Substitutions in a minibinder against a Rhodopirellula CopZ zinc binding domain-containing protein

The starting design was a 79-residue minibinder modelled against a CopZ zinc binding domain-containing protein from Rhodopirellula, or possibly one domain of it. All structures, gains, losses and ties described here were estimated by computation, not measured.

Target sequence: MGCLMKTDFFWICPKDVKDQSWLFYEIKEGKLVKNSFCQSMSCPRCGKFDELSALISIDDLSISVNATADWCLSGDGVILVSSRIKHMIISEFLDECNFIDHSALGDYSICIPANSFAVDAATSEMEFHRQCKACGRYRETCGFPVVSKDLTANIAMPTTFFENVRGRVFFYACSKKFKAALLKAKARGIYFDSVVMRSET

Starting binder sequence: MLFIFFFFIHFFGGKFLRIKLLNRLKAEYLLKKYNGKKVLIAKLKRGGIERYILLKINEDGEFFFVMPIPKEQVEEILK

Structure prediction before any mutation:
């Protein structure tokens, strides 16, 4: 069909950390458990829930932030950005990200891109495991994501979910311009990895 | 080397189905302890492009975190 090629777009890869932040889950008696609000909206068959809907109801969440970087991934898959990086994004990439604020987040905001893109399931080397017959979510995905065309926004999230047993991992791709802005701002806590596409034949 | 990792992972948690699926991806694996968790680093090579996947494994042998990672982060974990 075509060969794999690196693009001028990049996955924004948060560094892994020992001490996790939590928005949908909480530690009770040494065990990680879903908070009661997220449990109440969970699929009764697989336990998955709509993470974006839960974030919109942020006042109902039990939030624990344990972050020191500028771009952080929570233990339950949510991207938190420092106030400094939030304001850089607002200034240089107007309307490209939505931010959710809350007093429990302190100097951090939840960052959600306004735009999305599709990972090409037909040409992707991703595996999708244990699809729930009730809600259609997968228990987990893994593999090598491939896109079929260039992104048109400076930052976007995939419409194809990266899934693990705790839920969706919010994992974003960005333009060369967005990457350069993050590097110029010396944003801490991230690496970049090229987005890959299959060339047209 | 992949044969050795396959038996080791299979022995430690009944992860046979997930290891079998990762083997279909033709990935090389390395098990390591990192940030207080067992992690599996899978290296995939497709069309001359190397990619790495980080998988975190809980005490029950379940993958609870899966994401692509750049080579620089792999080097940091292996340190």
């Amino acid at each position: 069909m075509g060969c794999l090629m690196k693009t001028d777009f990049f996955w924004i890869c948060p560094k892994d950390v020992k001490d996790q932040s939590w928005l949908f889950y909480e530690i009770k008696e040494g065990k990680l458990v879903k908070n009661s609000f997220c449990q109440s909206m969970s699929c009764p068959r697989c336990g998955k829930f709509d993470e974006l809907s839960a974030l919109i109801s942020i006042d109902d969440l039990s939030i624990s932030v344990n972050a020191t970087a500028d771009w952080c991934l929570s233990g339950d898959g949510v991207i938190l950005v420092s106030s400094r990086i939030k304001h850089m994004i607002i200034s240089e990439f107007l309307d490209e990200c939505n931010f959710i604020d809350h007093s429990a987040l302190g100097d951090y905001s939840i960052c959600i891109p306004a735009n999305s893109f599709a990972v090409d399931a037909a040409t992707s080397e991703m595996e999708f495991h244990r699809q729930c017959k009730a809600c259609g979510r997968y228990r987990e995905t893994c593999g090598f994501p491939v896109v079929s065309k260039d992104l048109t926004a400076n930052i976007a999230m995939p419409t194809t979910f990266f899934e693990n047993v705790r839920g969706r991992v919010f994992f974003y791709a960005c333009s060369k311009k967005f990457k350069a802005a993050l590097l110029k701002a010396k944003a801490r806590g991230i690496y970049f990895d090229s987005v890959v596409m299959r060339s047209e034949t | 080397m992949l044969f050795i990792f396959f038996f080791f992972i299979h022995f430690f948690g009944g992860k046979f189905l997930r290891i079998k699926l990762l083997n279909r991806l033709k990935a090389e694996y390395l098990l390591k302890k990192y940030n207080g968790k067992k992690v599996l680093i899978a290296k995939l090579k497709r069309g001359g492009i190397e990619r790495y996947i980080l998988l975190k494994i809980n005490e029950d042998g379940e993958f609870f975190f899966v994401m692509p990672i750049p080579k620089e982060q792999v080097e940091e974990i292996l340190k």

The binder lay with its third and fourth strands against the target's Cys142 to Pro145, while its Pro70 and the following helix met the target's Tyr191. A long binder loop reached the target's Glu127, His129 and Glu140. Each candidate was made from the best design so far, called the reference, and compared with it. Residues belong to the binder unless assigned to the target.

Candidate 1 put tryptophan in place of Glu72, a helix residue resting on the target's Tyr191. It was a poorer predicted binder than the starting design. The variant could not be placed reliably on the target, so the cause stayed open, though a bulky ring may have been hard to accommodate there.

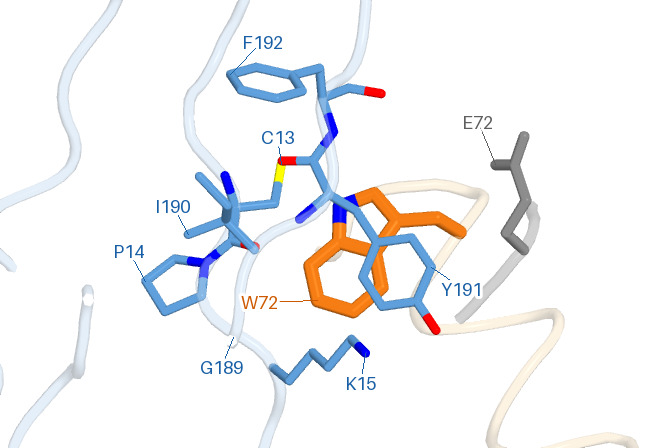
Tryptophan (orange) in place of Glu72 (gray), overlaid on the earlier pose, with target residues including Lys15 and Tyr191 in blue. Here and below, any dashes link polar atoms that lie close in one sampled model; the text goes by what most predictions agree on, which may be fewer bonds.

Candidate 2 combined glutamine in place of Arg46 with proline in place of Glu72, the contact to the target's Tyr191. Arg46, on the second strand, had touched the target's Phe144 and formed a salt bridge with its Glu125. The pair was inferior by the score. No dependable pose emerged. Losing the charge pair or putting proline in the helix could have been responsible, but the two were not separated.

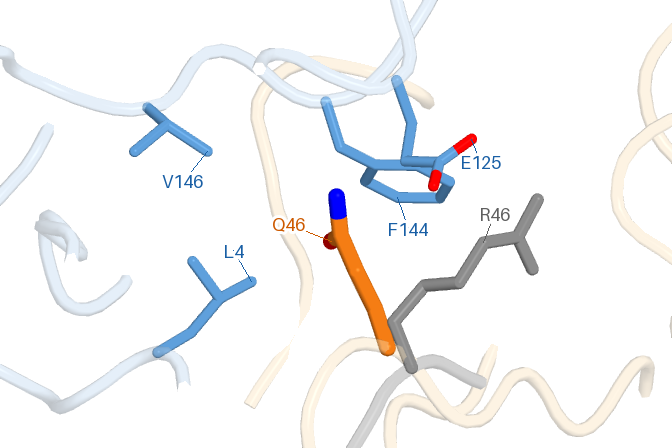
Glutamine in place of Arg46, near the target's Glu125 and Phe144.

Candidate 3 had phenylalanine in place of both Leu22 and Asn23, loop residues with no consistent hold on the target. This was a better predicted binder and became the reference. Neither ring made a lasting contact. Elsewhere, Leu44 met the target's Phe144, Phe64 traded a backbone hydrogen bond to the target's Asn164 for packing, and Phe65 and Val66 lost contacts. The benefit may have come indirectly from a shift in how the binder sat, and neither substitution could be credited alone.

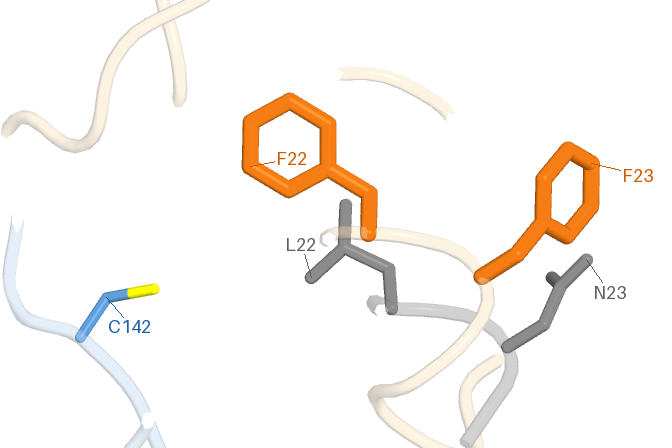
Phenylalanines in place of Leu22 and Asn23, with the target's Cys142.

Candidate 4 introduced tyrosine in place of Pro70, in the loop before the helix, where it lay against the target's Cys13, Tyr191 and Asp193. Predicted binding was far poorer, and the model settled on no clear arrangement. A large aromatic side chain probably did not fit the space that the compact proline had occupied.

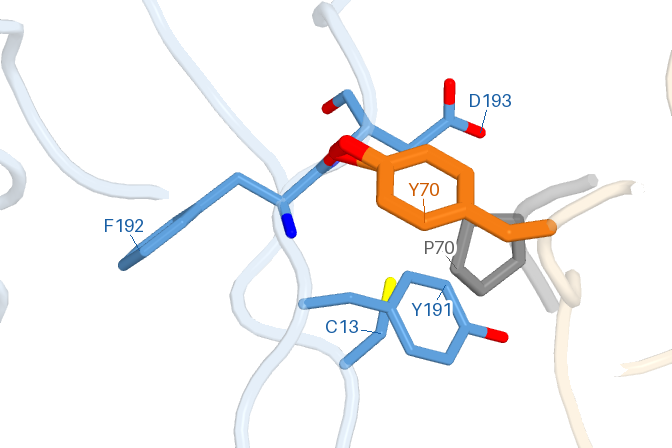
Tyrosine in place of Pro70, among the target's Cys13, Tyr191, Phe192 and Asp193.

Candidate 5 carried glutamate in place of Gly47, a loop residue between the second and third strands that made no regular target contact. It proved superior by the score and was carried forward with the two phenylalanines. Glu47 formed a salt bridge with the target's Arg198, leaned on its Leu4 and hydrogen-bonded to that residue's backbone. Farther away, Lys56 engaged the target's Val17 and Asp19, while a few other contacts lapsed. The carboxylate seemed to anchor the loop by reaching polar partners that glycine had left unused.

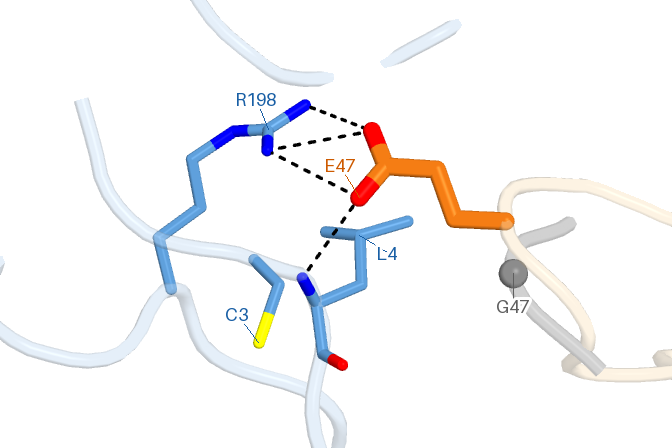
Glutamate in place of Gly47, beside the target's Cys3, Leu4 and Arg198.

Candidate 6 put methionine in place of Gln73, a helix residue that touched the target's Tyr191 and hydrogen-bonded to the backbone of its Pro14. The result was about level by the score, and the reference stayed. Methionine lost the hydrogen bond but lay against the target's Lys15 as well as its Tyr191, so added packing may have offset the lost polar contact.

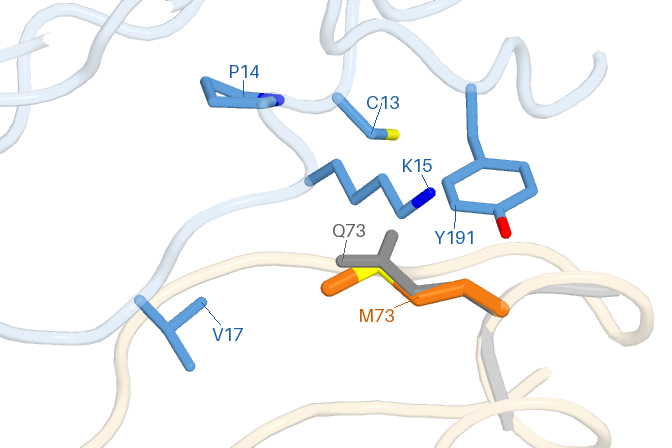
Methionine in place of Gln73, with the target's Pro14, Lys15 and Tyr191.

Candidate 7 had glutamate in place of Phe65, on the fourth strand. The ring had rested on the target's Cys142 and Phe162, and the backbone had hydrogen-bonded to its Asn164. The variant was a poorer predicted binder. Glu65 only grazed the target's Asn164, and Phe23, which by now reached the target's His129 and Glu140, lost both. A charged group was probably a poor replacement for a ring on this nonpolar patch.

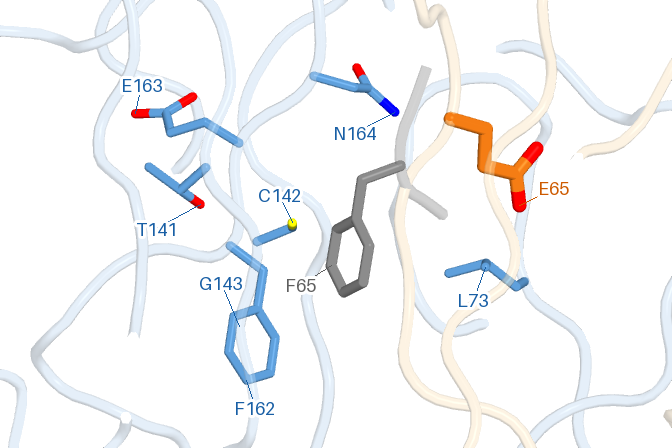
Glutamate in place of Phe65, near the target's Cys142, Phe162 and Asn164.

Candidate 8 introduced aspartate in place of Leu44, a second-strand residue in light contact with the target's Phe144. By the score it was inferior. Asp44 did pack against that ring, but it also came close to the target's negatively charged Glu125, and Glu47 lost its salt bridge and hydrogen bond. Repulsion between the neighbouring acids may have displaced this part of the binder.

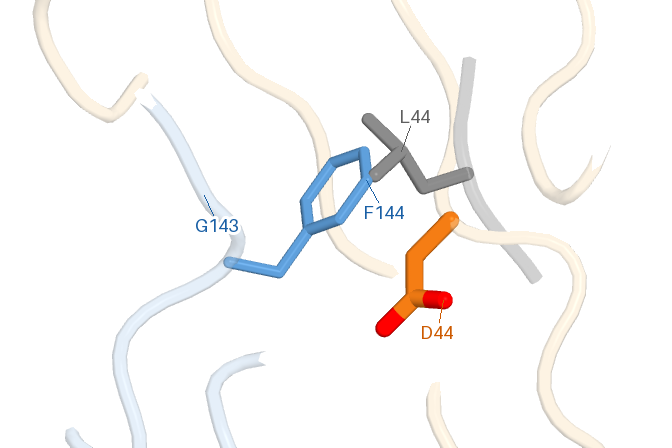
Aspartate in place of Leu44, next to the target's Gly143 and Phe144.

Candidate 9 carried glutamine in place of Arg51, on the third strand. The arginine had touched the target's Phe144 and Val196 and formed a salt bridge with its Asp193. A better predicted binder resulted, and Gln51 joined the reference. Glutamine kept both packing partners and exchanged the salt bridge for a hydrogen bond to the backbone of the target's Pro145. Leu25 and Ala27 also settled onto the target's Phe144. The shorter, neutral side chain may have let the binder close around that ring, outweighing the lost charge pair.

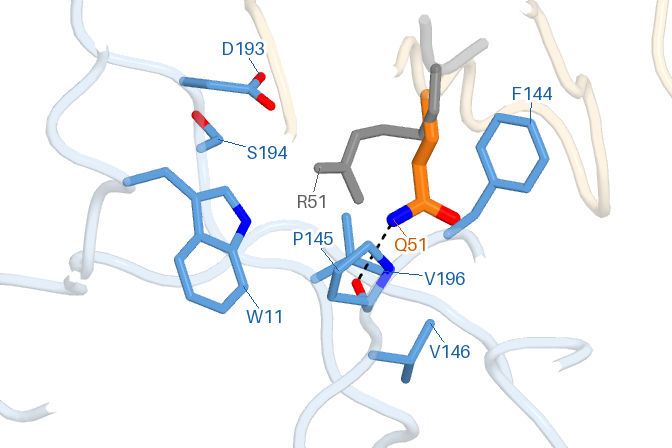
Glutamine in place of Arg51, with the target's Phe144, Pro145, Asp193 and Val196.

Candidate 10 paired proline in place of Phe23 with alanine in place of Pro70. In the reference, Phe23 lay against the target's Glu127, His129 and Cys142, and Pro70 against its Cys13 and Tyr191 to Asp193. Predicted binding was about unchanged, and neither substitution was kept. Pro23 just brushed the target's Glu127, and Ala70 retained only its Asp193. Phe22 took up contacts with the target's Glu127 and Cys142, which may have compensated, although the loop also lost backbone hydrogen bonds.

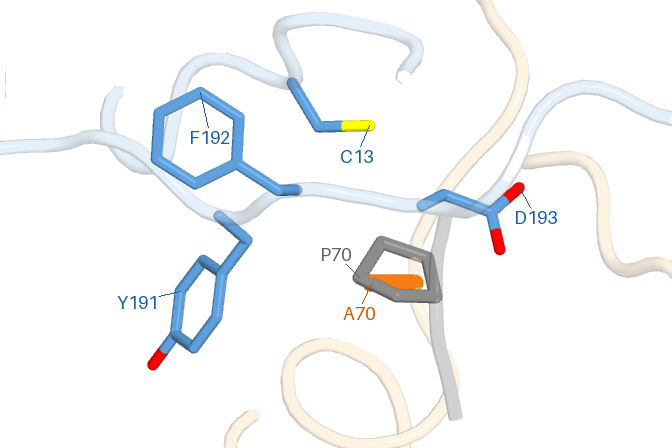
Alanine in place of Pro70, with the target's Cys13, Tyr191 and Asp193.

Candidate 11 put tyrosine in place of Met67, a fourth-strand residue lying on the target's Cys13 and Pro14. It came out inferior by the score. Tyrosine kept both contacts, added the target's Val17, Leu73 and Phe171, and hydrogen-bonded to the backbone of its Pro14. These contacts did not explain the decline, though the rigid ring may have fitted less comfortably than flexible methionine.

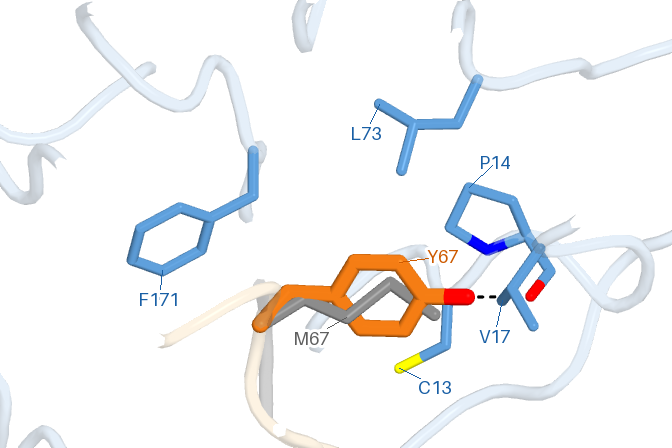
Tyrosine in place of Met67, among the target's Cys13, Pro14, Val17, Leu73 and Phe171.

Candidate 12 had glutamate in place of Pro70, the loop residue seated against the target's Cys13 and Tyr191 to Asp193. This made a poorer predicted binder. Glu70 kept the target's Tyr191 and Asp193 but lost its Cys13 and Phe192, and Phe22 and Phe23 also gave up contacts. Taken with the tyrosine and alanine variants, this suggested a site suited to a small, uncharged residue.

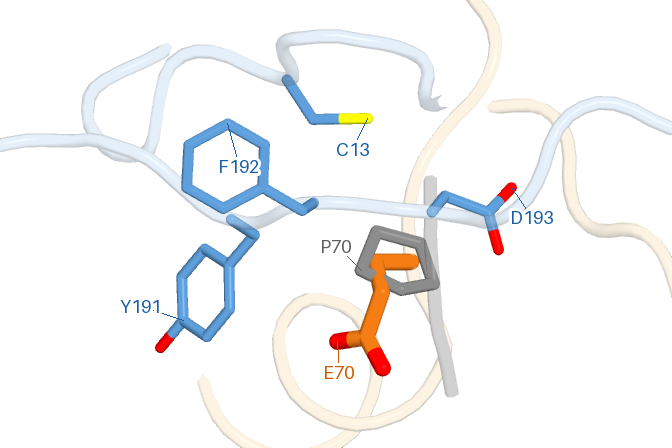
Glutamate in place of Pro70, near the target's Cys13, Tyr191, Phe192 and Asp193.

Candidate 13 combined tyrosine in place of Ala27 with phenylalanine in place of Pro68. Ala27, in the long loop, had touched the target's Phe144, while Pro68, on the fourth strand, had met its Trp11, Pro145 and Phe171. The combination was far inferior by the score. Tyr27 left the target's Phe144 and only skimmed its Glu127 and Gly143. Phe68 exchanged the target's Trp11 for its Phe162, and Phe22 lost a backbone hydrogen bond to the target's His129. Crowding was a plausible cause, at either position or both.

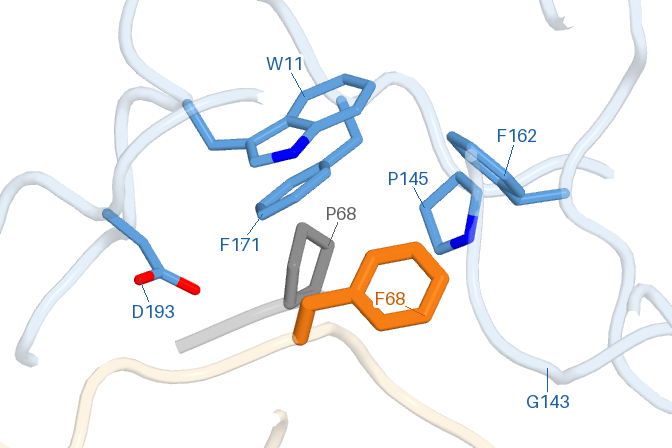
Phenylalanine in place of Pro68, with the target's Trp11, Pro145, Phe162 and Phe171.

Candidate 14 introduced glutamate in place of Met67, over the target's Cys13 and Pro14. The reference remained the better predicted binder. Glu67 scarcely reached the target's Pro14, Gln73 lost its hydrogen bond to that residue, and Leu54 came off the target's Val17. This largely nonpolar surface probably offered little to repay taking a carboxylate out of water.

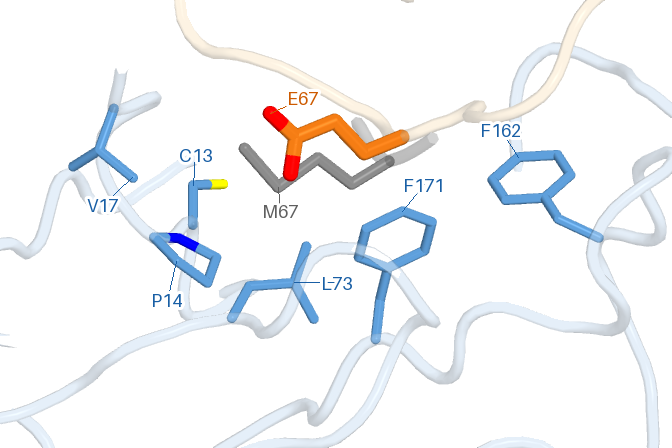
Glutamate in place of Met67, beside the target's Cys13, Pro14 and Val17.

Candidate 15 carried isoleucine in place of Lys26, a loop residue in marginal contact with the target's Glu125. It was inferior by the score. Ile26 found no stable partner, Arg46 lost its salt bridge to the target's Glu125, and Phe22 lost its hydrogen bond to the target's His129. Despite its slight contact, lysine may have helped by complementing the nearby acids or by favoring the loop's shape.

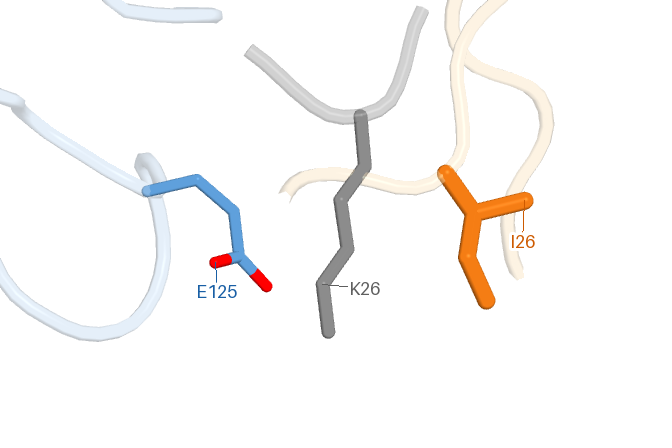
Isoleucine in place of Lys26, with the target's Glu125.

Candidate 16 put tryptophan in place of Met67, again at the target's Cys13 and Pro14. Predicted binding was poorer. Trp67 held both contacts and added the target's Leu73, but Ile53 left the target's Gly143 and Phe65 left its Phe171. With two aromatics and an acid all disfavored, the site appeared to suit a flexible nonpolar side chain of moderate size.

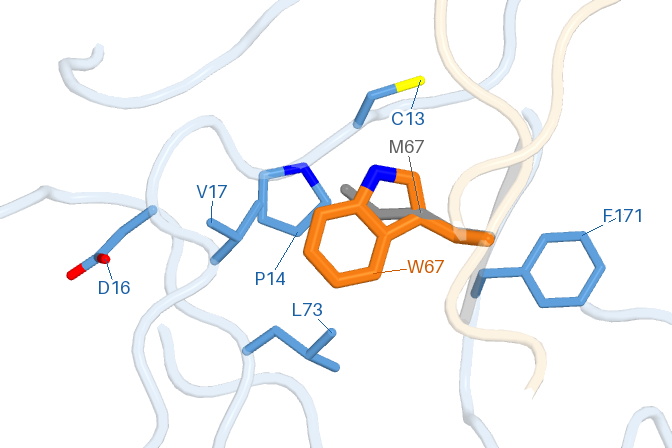
Tryptophan in place of Met67, near the target's Cys13, Pro14, Leu73 and Phe171.

Candidate 17 paired leucine in place of Glu47 with lysine in place of Tyr52. Glu47 had held the target's Leu4 and Arg198, while Tyr52, on the third strand, lightly touched its Phe144. This was a far poorer predicted binder, with no trustworthy pose. Leucine could not reproduce the polar bonds of the glutamate side chain, a likely cost, but the lysine may also have disturbed the strand.

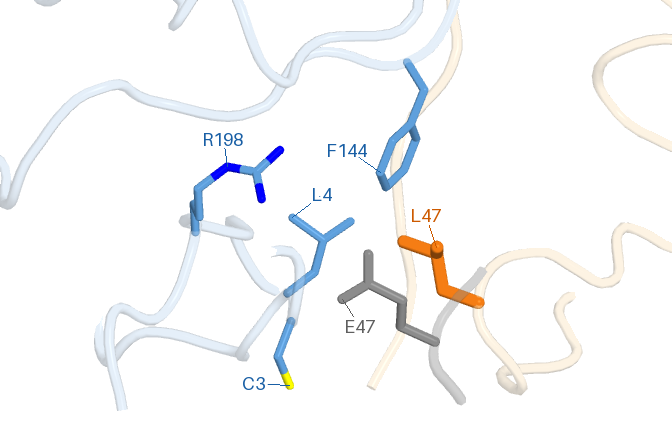
Leucine in place of Glu47, with the target's Leu4, Phe144 and Arg198.

Candidate 18 had tyrosine in place of Ile49, a third-strand residue set against the target's Leu4, Lys6 and Val196. By the score it was greatly inferior. Tyr49 kept the latter two partners but lost the target's Leu4, and Phe22 and Phe23 lost contacts in the long loop. The larger ring may have shifted the binder enough to loosen other parts of the interface.

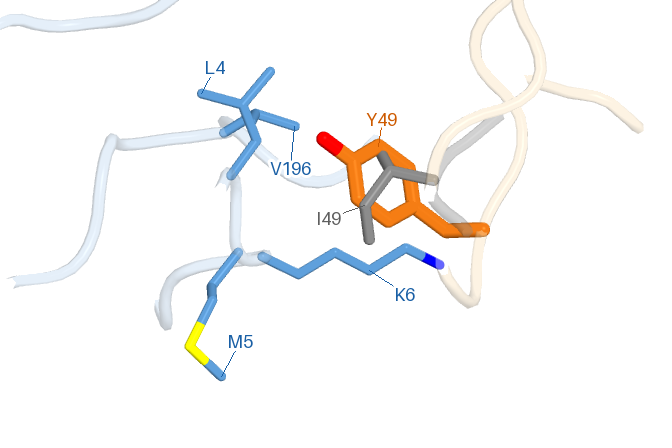
Tyrosine in place of Ile49, among the target's Leu4, Met5, Lys6 and Val196.

The best design overall was candidate 9, a far better predicted binder than the start, with a confidently modelled interface. It carried phenylalanine in place of both Leu22 and Asn23, glutamate in place of Gly47 and glutamine in place of Arg51.

Final binder sequence: MLFIFFFFIHFFGGKFLRIKLFFRLKAEYLLKKYNGKKVLIAKLKREGIEQYILLKINEDGEFFFVMPIPKEQVEEILK

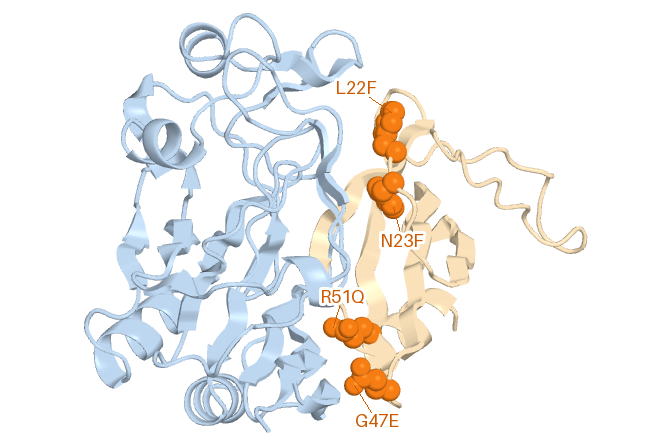
The whole final complex, with the target pale blue, the binder pale orange and the side chains that differ from the start as orange spheres.

The predictions favored a binder that surrounded the target's Phe144 with small or aliphatic side chains, here Leu25, Ala27, Ala42, Leu44 and Ile53. Beside these they preferred glutamine to arginine at position 51, bonding to the backbone of the target's Pro145. They also favored an acid at 47 facing the target's Arg198, and isoleucine over tyrosine at 49. The long loop ran along the target's Glu127 and His129 through backbone hydrogen bonds and did better with lysine than isoleucine at 26. Its phenylalanines at 22 and 23 helped as a pair, although the ring at 23 did not appear essential.

On the target's nonpolar surface around Cys13, Pro14, Phe162 and Phe171, the predictions favored an aromatic ring at binder position 65, flexible methionine at 67, and compact residues at 70 and probably 68. Position 73 accepted glutamine or methionine. The changes to avoid were acids at 44, 65, 67 and 70, and large aromatics at 49, 67, 70 and 72. Across these candidates, matching side-chain size and charge to the local surface was a better guide to predicted binding than simply adding contacts.